# Designing a minibinder for ribosomal protein bS6

The target is the small ribosomal subunit protein bS6 from Caldisericum exile.

Target sequence: MNYYEVLYIVSANLSDEERAALVSKFHEFVERNGGSLRSETEWGLKTLAYPILKQDRGYYFLAYINLPASAVKDLYYFFRVTDGFLRAMVVKKEEKKVESTPKETEVKEEPTEQSEEVQENV

Starting binder sequence: SDEDEELYLEIIKAFAEAGAEDEAVEFFVNSAKQPEDEEEKERAVKAYVKAMSEFFSKETVEKFIKEVQ

In silico complex, binder last:
């Protein structure tokens, strides 16, 4: 079980209802694949740096999720095949405590959490 | 690919508009470290630097370069 930051962009051409439905589909996908939503922030409508599918604008979301590493490729596939998602980027995020219930390996890359910015240990 | 570069620019621009340059550095440092292949990592770093240079200060770009090493 890993911690991920997910930034995804939804078509600006969708209605509010259609956009909410896509966001719900993403959350349901995460739950169905053994993950959970921690939080999500809507950054809103923004001008794209480059047009995607001839669109100048996109609706931006930043989500924080728990998801098994084995499901990350399926998540990228979900974003690719589901109409209305323009782009997505999934980045593994480190946390001082790894939320793995069965104590696995990828545990404890401790050095990554020693930054002054994150003063949660010693 | 050209599509990947467009994506990085989209995301970096979004971080810049949110006033979150430090968060962007962390995001892309983490992303650049995920490939196991050193050549893939180097290509990612180069692409991220190129994209960051469009929207972030030179100081922030240099911070990213130092932290991804």
């Amino acid at each position: 079980m890993n911690y991920y930051e997910v930034l995804y962009i939804v078509s600006a051409n969708l209605s509010d209802e259609e956009r909410a439905a896509l966001v719900s589909k993403f959350h349901e996908f995460v739950e169905r694949n053994g993950g959970s939503l921690r939080s999500e922030t809507e950054w809103g409508l923004k001008t794209l740096a480059y047009p995607i599918l001839k669109q100048d604008r996109g609706y931006y979301f930043l989500a924080y999720i728990n998801l098994p590493a084995s499901a990350v490729k399926d998540l990228y596939y979900f974003f690719r095949v589901t109409d209305g998602f323009l782009r997505a980027m999934v980045v593994k995020k480190e946390e001082k405590k790894v939320e793995s219930t069965p104590k696995e390996t990828e545990v404890k890359e401790e050095p990554t959490e020693q930054s002054e910015e994150v003063q949660e240990n010693v | 690919s050209d599509e990947d570069e467009e994506l990085y620019l989209e995301i970096i621009k979004a971080f810049a508009e949110a006033g979150a340059e430090d968060e962007a550095v962390e995001f892309f440092v983490n992303s650049a470290k995920q490939p196991e292949d050193e050549e893939e990592k180097e290509r990612a770093v180069k692409a991220y630097v190129k994209a960051m240079s469009e929207f972030f200060s030179k100081e922030t770009v240099e911070k990213f370069i130092k932290e991804v090493q």

All structures and outcomes here are computed, not measured, with each effect judged by comparing predicted interfaces.

## 1. L7I+Q34S

True or false: relative to the starting design, L7I+Q34S is predicted to favor binding. False; it is expected to disfavor it. The mutations lie in the binder's first and second helices. Neither version docks convincingly, so contacts cannot explain the loss, and the start remains the working design.

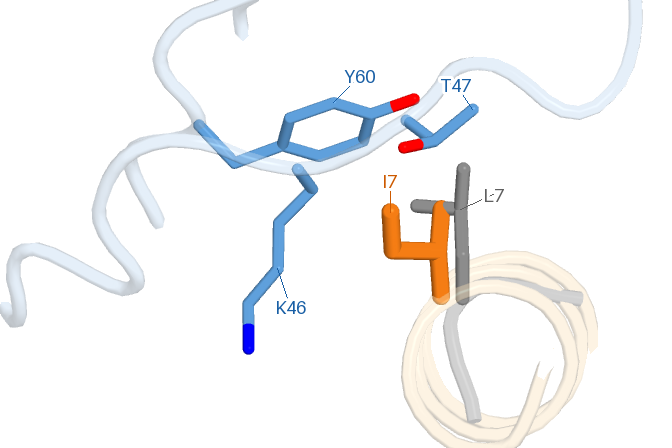
L7I near target K46, T47 and Y60, with the old binder overlaid on the new pose, the old side chain gray, the new one orange and target residues blue. Each close-up shows one of several predicted models, with close polar atoms joined by dashes; the description keeps to bonds found in a majority of the models.

## 2. L7V

Is the binder's predicted binding improved by L7V? It appears not; it worsens. With this smaller side chain in the first helix, the binder still has no reliable placement, leaving no contacts to interpret.

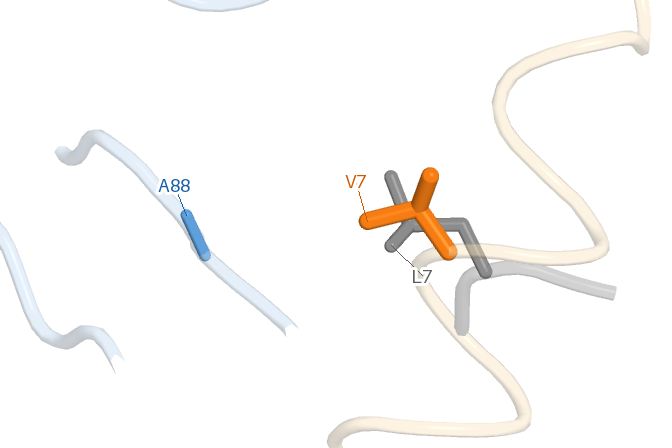
L7V near target A88, with the old binder overlaid on the new pose.

## 3. E10D

Is the E10D variant modelled to bind more tightly than the working design? Yes, and it takes over that role. The binder now docks credibly. In its first helix, D10 rests against target L48, forms a salt bridge with R87 and hydrogen-bonds to the backbone of A49 and Y50, while its own backbone bonds to target Y60. Aspartate is one carbon shorter than glutamate, which may place its polar end at the right distance from that target loop.

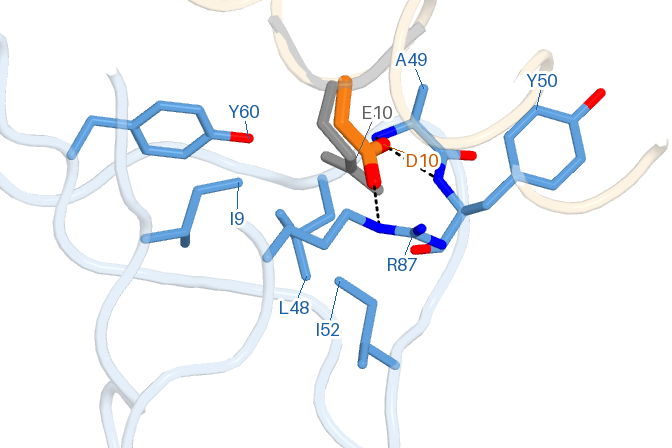
E10D among target L48, A49, Y50, Y60 and R87.

## 4. E6M+F15L

If we can afford only variants that improve predicted binding, does E6M+F15L qualify? It doesn't; predicted binding falls sharply. In the first helix, E6 lay against target Y50 and paired with R87, while F15 met target L7 and W43. The variant no longer docks reliably. Losing a charge or an aromatic ring could matter, but this trial cannot separate them.

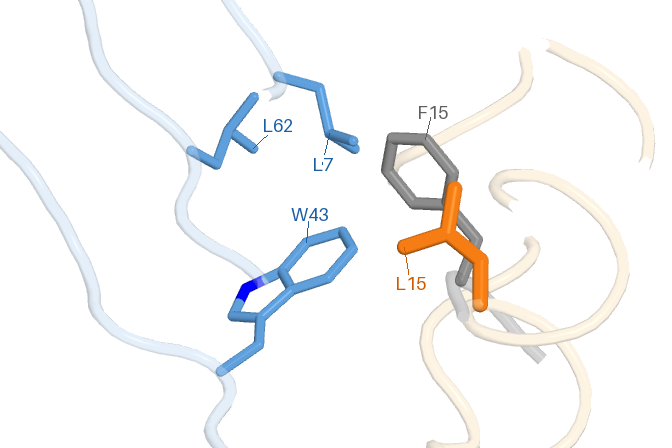
F15L near target L7, W43 and L62, with the variant overlaid on the earlier pose.

## 5. F28Y

True or false: F28Y should favor binding, according to the prediction. False; it disfavors it. F28, in the binder's second helix, leans on target M89, and with tyrosine the docking becomes uncertain. The added hydroxyl may be poorly accommodated in these nonpolar surroundings.

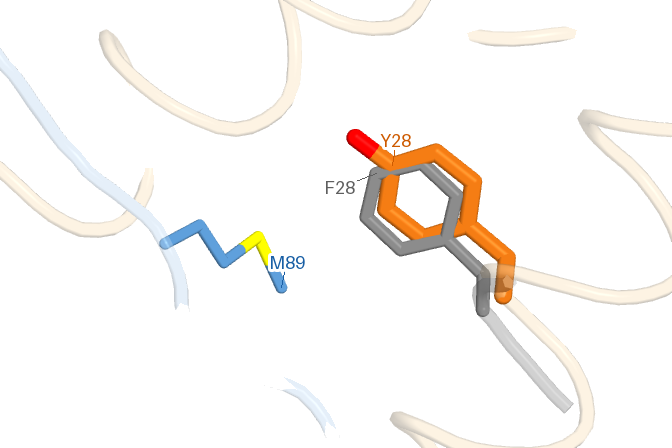
F28Y beside target M89.

## 6. K13R

Does K13R improve the design? It appears not; computed binding worsens. The first-helix lysine lies along target T47 and A49, whereas arginine only grazes T47, L48 and A49. Binder D10 also loses its hydrogen bond to the target's Y50 backbone. The charge is unchanged, so arginine's broader tip probably fits the loop less well.

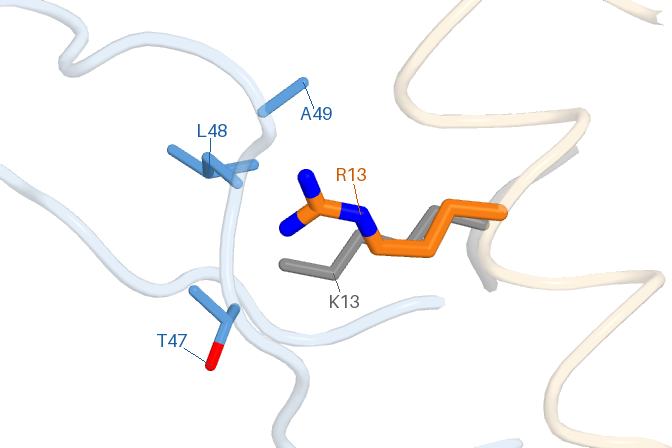
K13R beside target T47, L48 and A49.

## 7. E6K

Is the E6K variant expected to hold the target more tightly? No, predicted binding is essentially unchanged, and the working design stays. Lysine keeps this first-helix position's contact with target Y50 but gives up the salt bridge to R87. That bridge seems dispensable if even a charge reversal costs so little.

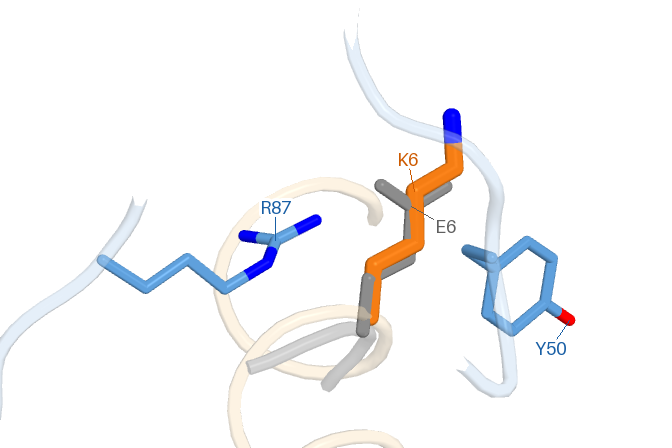
E6K with target Y50 and R87.

## 8. F28I

On a budget reserved for predicted gains, does F28I qualify? It doesn't; modelled binding goes down. Where the second-helix phenylalanine met target M89, isoleucine leaves no dependable pose. Together with F28Y, this suggests that the position needs phenylalanine's particular shape as well as its nonpolar character.

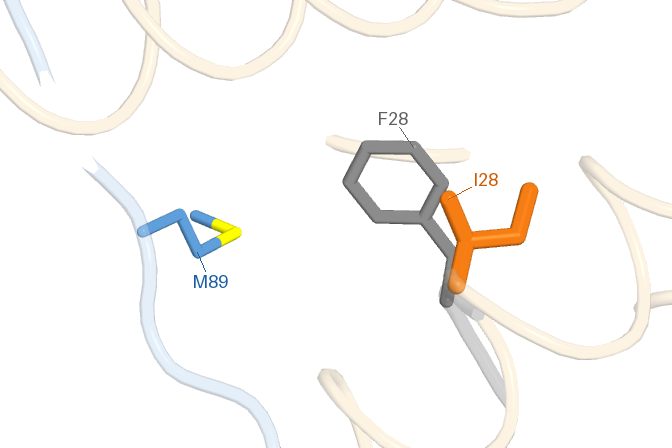
F28I beside target M89.

## 9. L7F

True or false: L7F would favor binding in the prediction. True, by a large margin, and it joins the working design. The first-helix leucine touched only target R87, but phenylalanine reaches I9, R87, A88 and M89. The broad ring plausibly covers more of the target's sheet.

Target R87 also trades its salt bridges with binder E6 and D10 for one with D4, and binder K13 no longer rests against target T47.

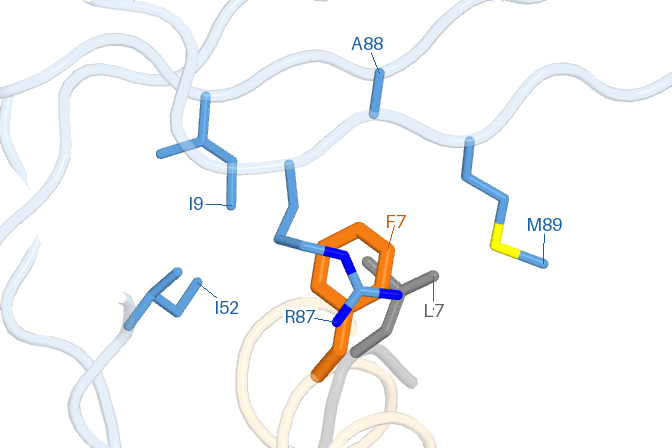
L7F among target I9, R87, A88 and M89.

## 10. A14P

Is the binder improved by A14P? It appears not; predicted binding is far worse. A14, in the first helix, nestles against target W43, K46 and Y60, and proline loses K46. Binder F7 and F27 come away from target I9 and L7 respectively, and target R87 switches from binder D4 back to D10. Proline lacks the backbone NH that a helix uses for hydrogen bonding, so it probably distorts this one.

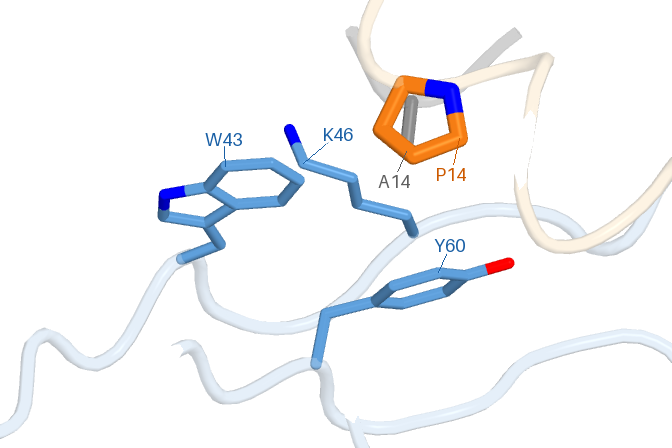
A14P facing target W43, K46 and Y60.

## 11. A14M

Does the A14M variant bind more tightly in the prediction? No; it is much weaker. Methionine keeps alanine's neighbors and adds target L7, and the backbone of binder E3 gains a hydrogen bond to target R87. Yet binder D10 no longer lies against target Y50. The extra contacts do not pay, perhaps because the helix needs a small residue here to sit close.

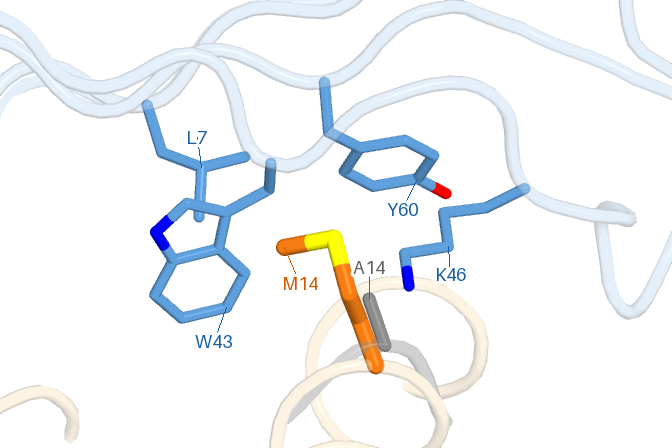
A14M facing target L7, W43, K46 and Y60.

## 12. D4E+E6R

Would D4E+E6R earn a place if we keep only predicted improvements? It wouldn't; expected binding drops steeply. Early in the first helix, E4 fails to keep D4's salt bridge with target R87, while R6 still meets target Y50. Binder F7 loses target I9, and binder D10 no longer rests on target Y50. The earlier tolerance of E6K casts suspicion on D4E, but neither mutation is tested alone.

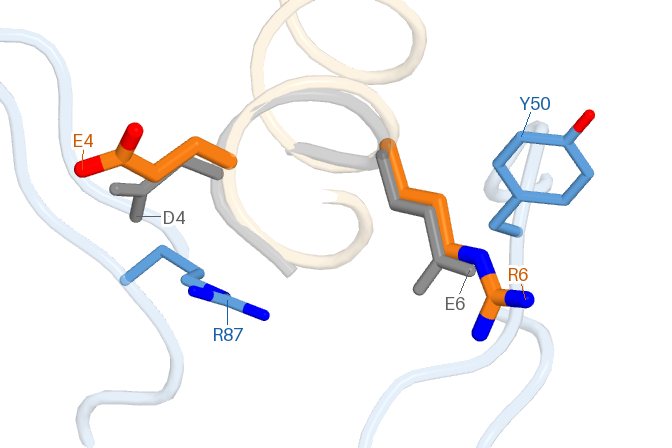
D4E+E6R with target Y50 and R87.

## 13. F55H

True or false: F55H is computed to favor binding. False; it disfavors it. F55, in the third helix, just brushes target A49, and histidine makes no lasting contact. Binder D10 shifts its packing from target Y50 to A49, and binder F15 picks up target L62. These changes do not clearly explain the loss, though a more polar ring might unsettle the binder's own core.

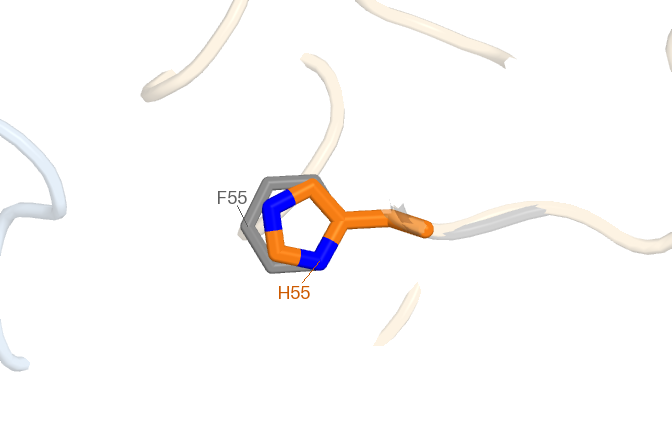
F55H, with the old binder overlaid on the new pose and no target residue near enough to draw.

## 14. A18K

Does A18K make a better binder? It appears so; predicted binding improves, and the mutation is carried forward. Alanine at this first-helix position has no consistent target contact, while lysine reaches target W43 and K46. The gain probably comes from its long hydrocarbon stem lying against them, since K46 offers no opposite charge.

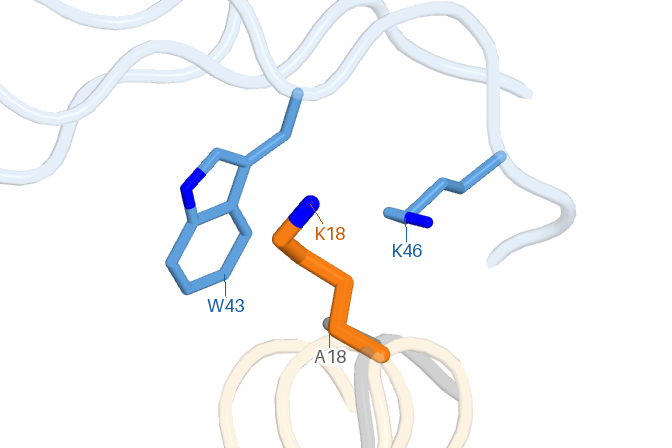
A18K near target W43 and K46, with the old binder overlaid on the new pose.

## 15. D10L+Q34S

Is D10L+Q34S predicted to bind more tightly than the working design? No; it is far weaker. Leucine in the first helix adds packing with target I9, A49 and I52 but cannot make aspartate's hydrogen bonds to the A49 and Y50 backbone. In the second helix, S34 loses glutamine's contact with target K92. The binder D4 bridge to target R87 and the F7 contact with target I9 also go. Covering backbone groups without bonding to them is a likely cost, though Q34S may share the blame.

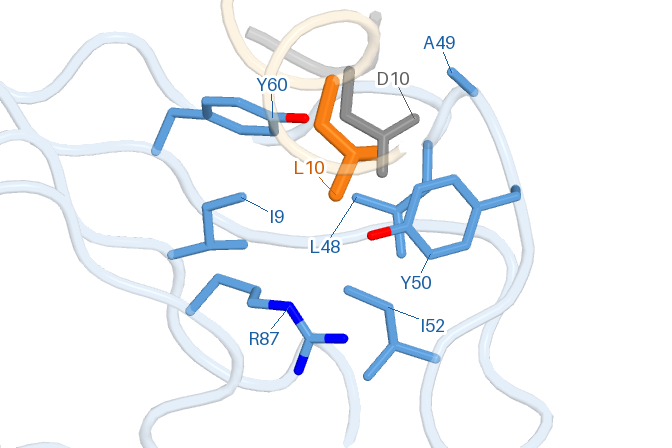
D10L among target I9, L48, A49, Y50 and I52.

## 16. L9A+D10N

With room only for predicted gains, does L9A+D10N qualify? It qualifies; computed binding goes up, and both first-helix mutations enter the working design. A9 still touches target Y50. N10 no longer packs against Y50 but keeps target L48 and the hydrogen bonds to A49, Y50 and Y60, so these need no negative charge.

From the third helix, binder E54 now lies against and hydrogen-bonds to target Y50, and binder Y48 reaches target M89. Binder F15 loses target L7, and binder K18 loses target K46. The smaller alanine may make room for E54, but neither mutation can be credited alone.

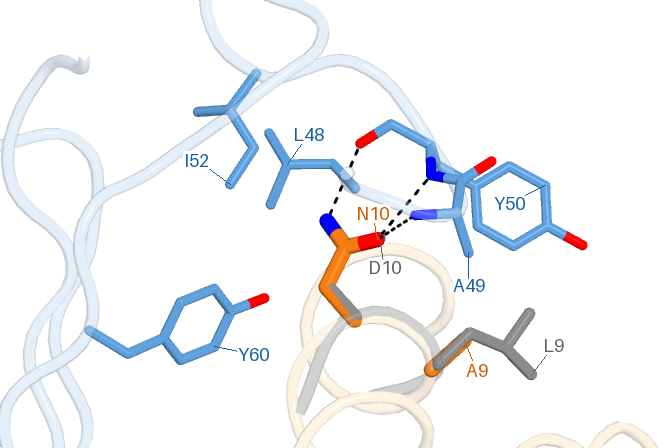
L9A+D10N beside target L48, A49, Y50 and Y60.

## What the target wants

The best design carries L7F, L9A, E10N and A18K. It has a confidently modelled interface and is predicted to bind far better than the start.

Final binder sequence: SDEDEEFYANIIKAFAEKGAEDEAVEFFVNSAKQPEDEEEKERAVKAYVKAMSEFFSKETVEKFIKEVQ

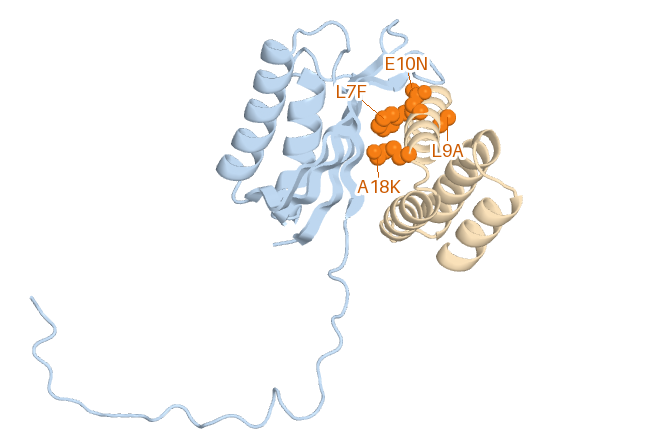
The final complex, with the target pale blue, the binder pale orange and side chains that differ from the start as orange spheres.

The predictions favor a first helix that lays nonpolar side chains on the target's sheet and offers hydrogen bonds to the neighboring loop. Binder position 7 does best with phenylalanine, covering target I9 and R87 through M89. Position 10 wants a short polar side chain, aspartate or asparagine, for the target's A49 and Y50 backbone. Near target W43, the binder does well with a small alanine at 14 and a long lysine at 18. Lysine at 13 and phenylalanine at 28 and 55 outperform the replacements tried.

Binder I11 and F27 add nonpolar contacts with target L7 and M89, and binder D4, E17 and E26 pair with target R87, K46 and K93 respectively, though none of these is tested alone. Charge at binder position 6 seems to matter little.

The predictions argue against proline or bulk at binder position 14, against swapping even similar residues into 13 or 28, and, less certainly, against lengthening D4 or making position 10 nonpolar.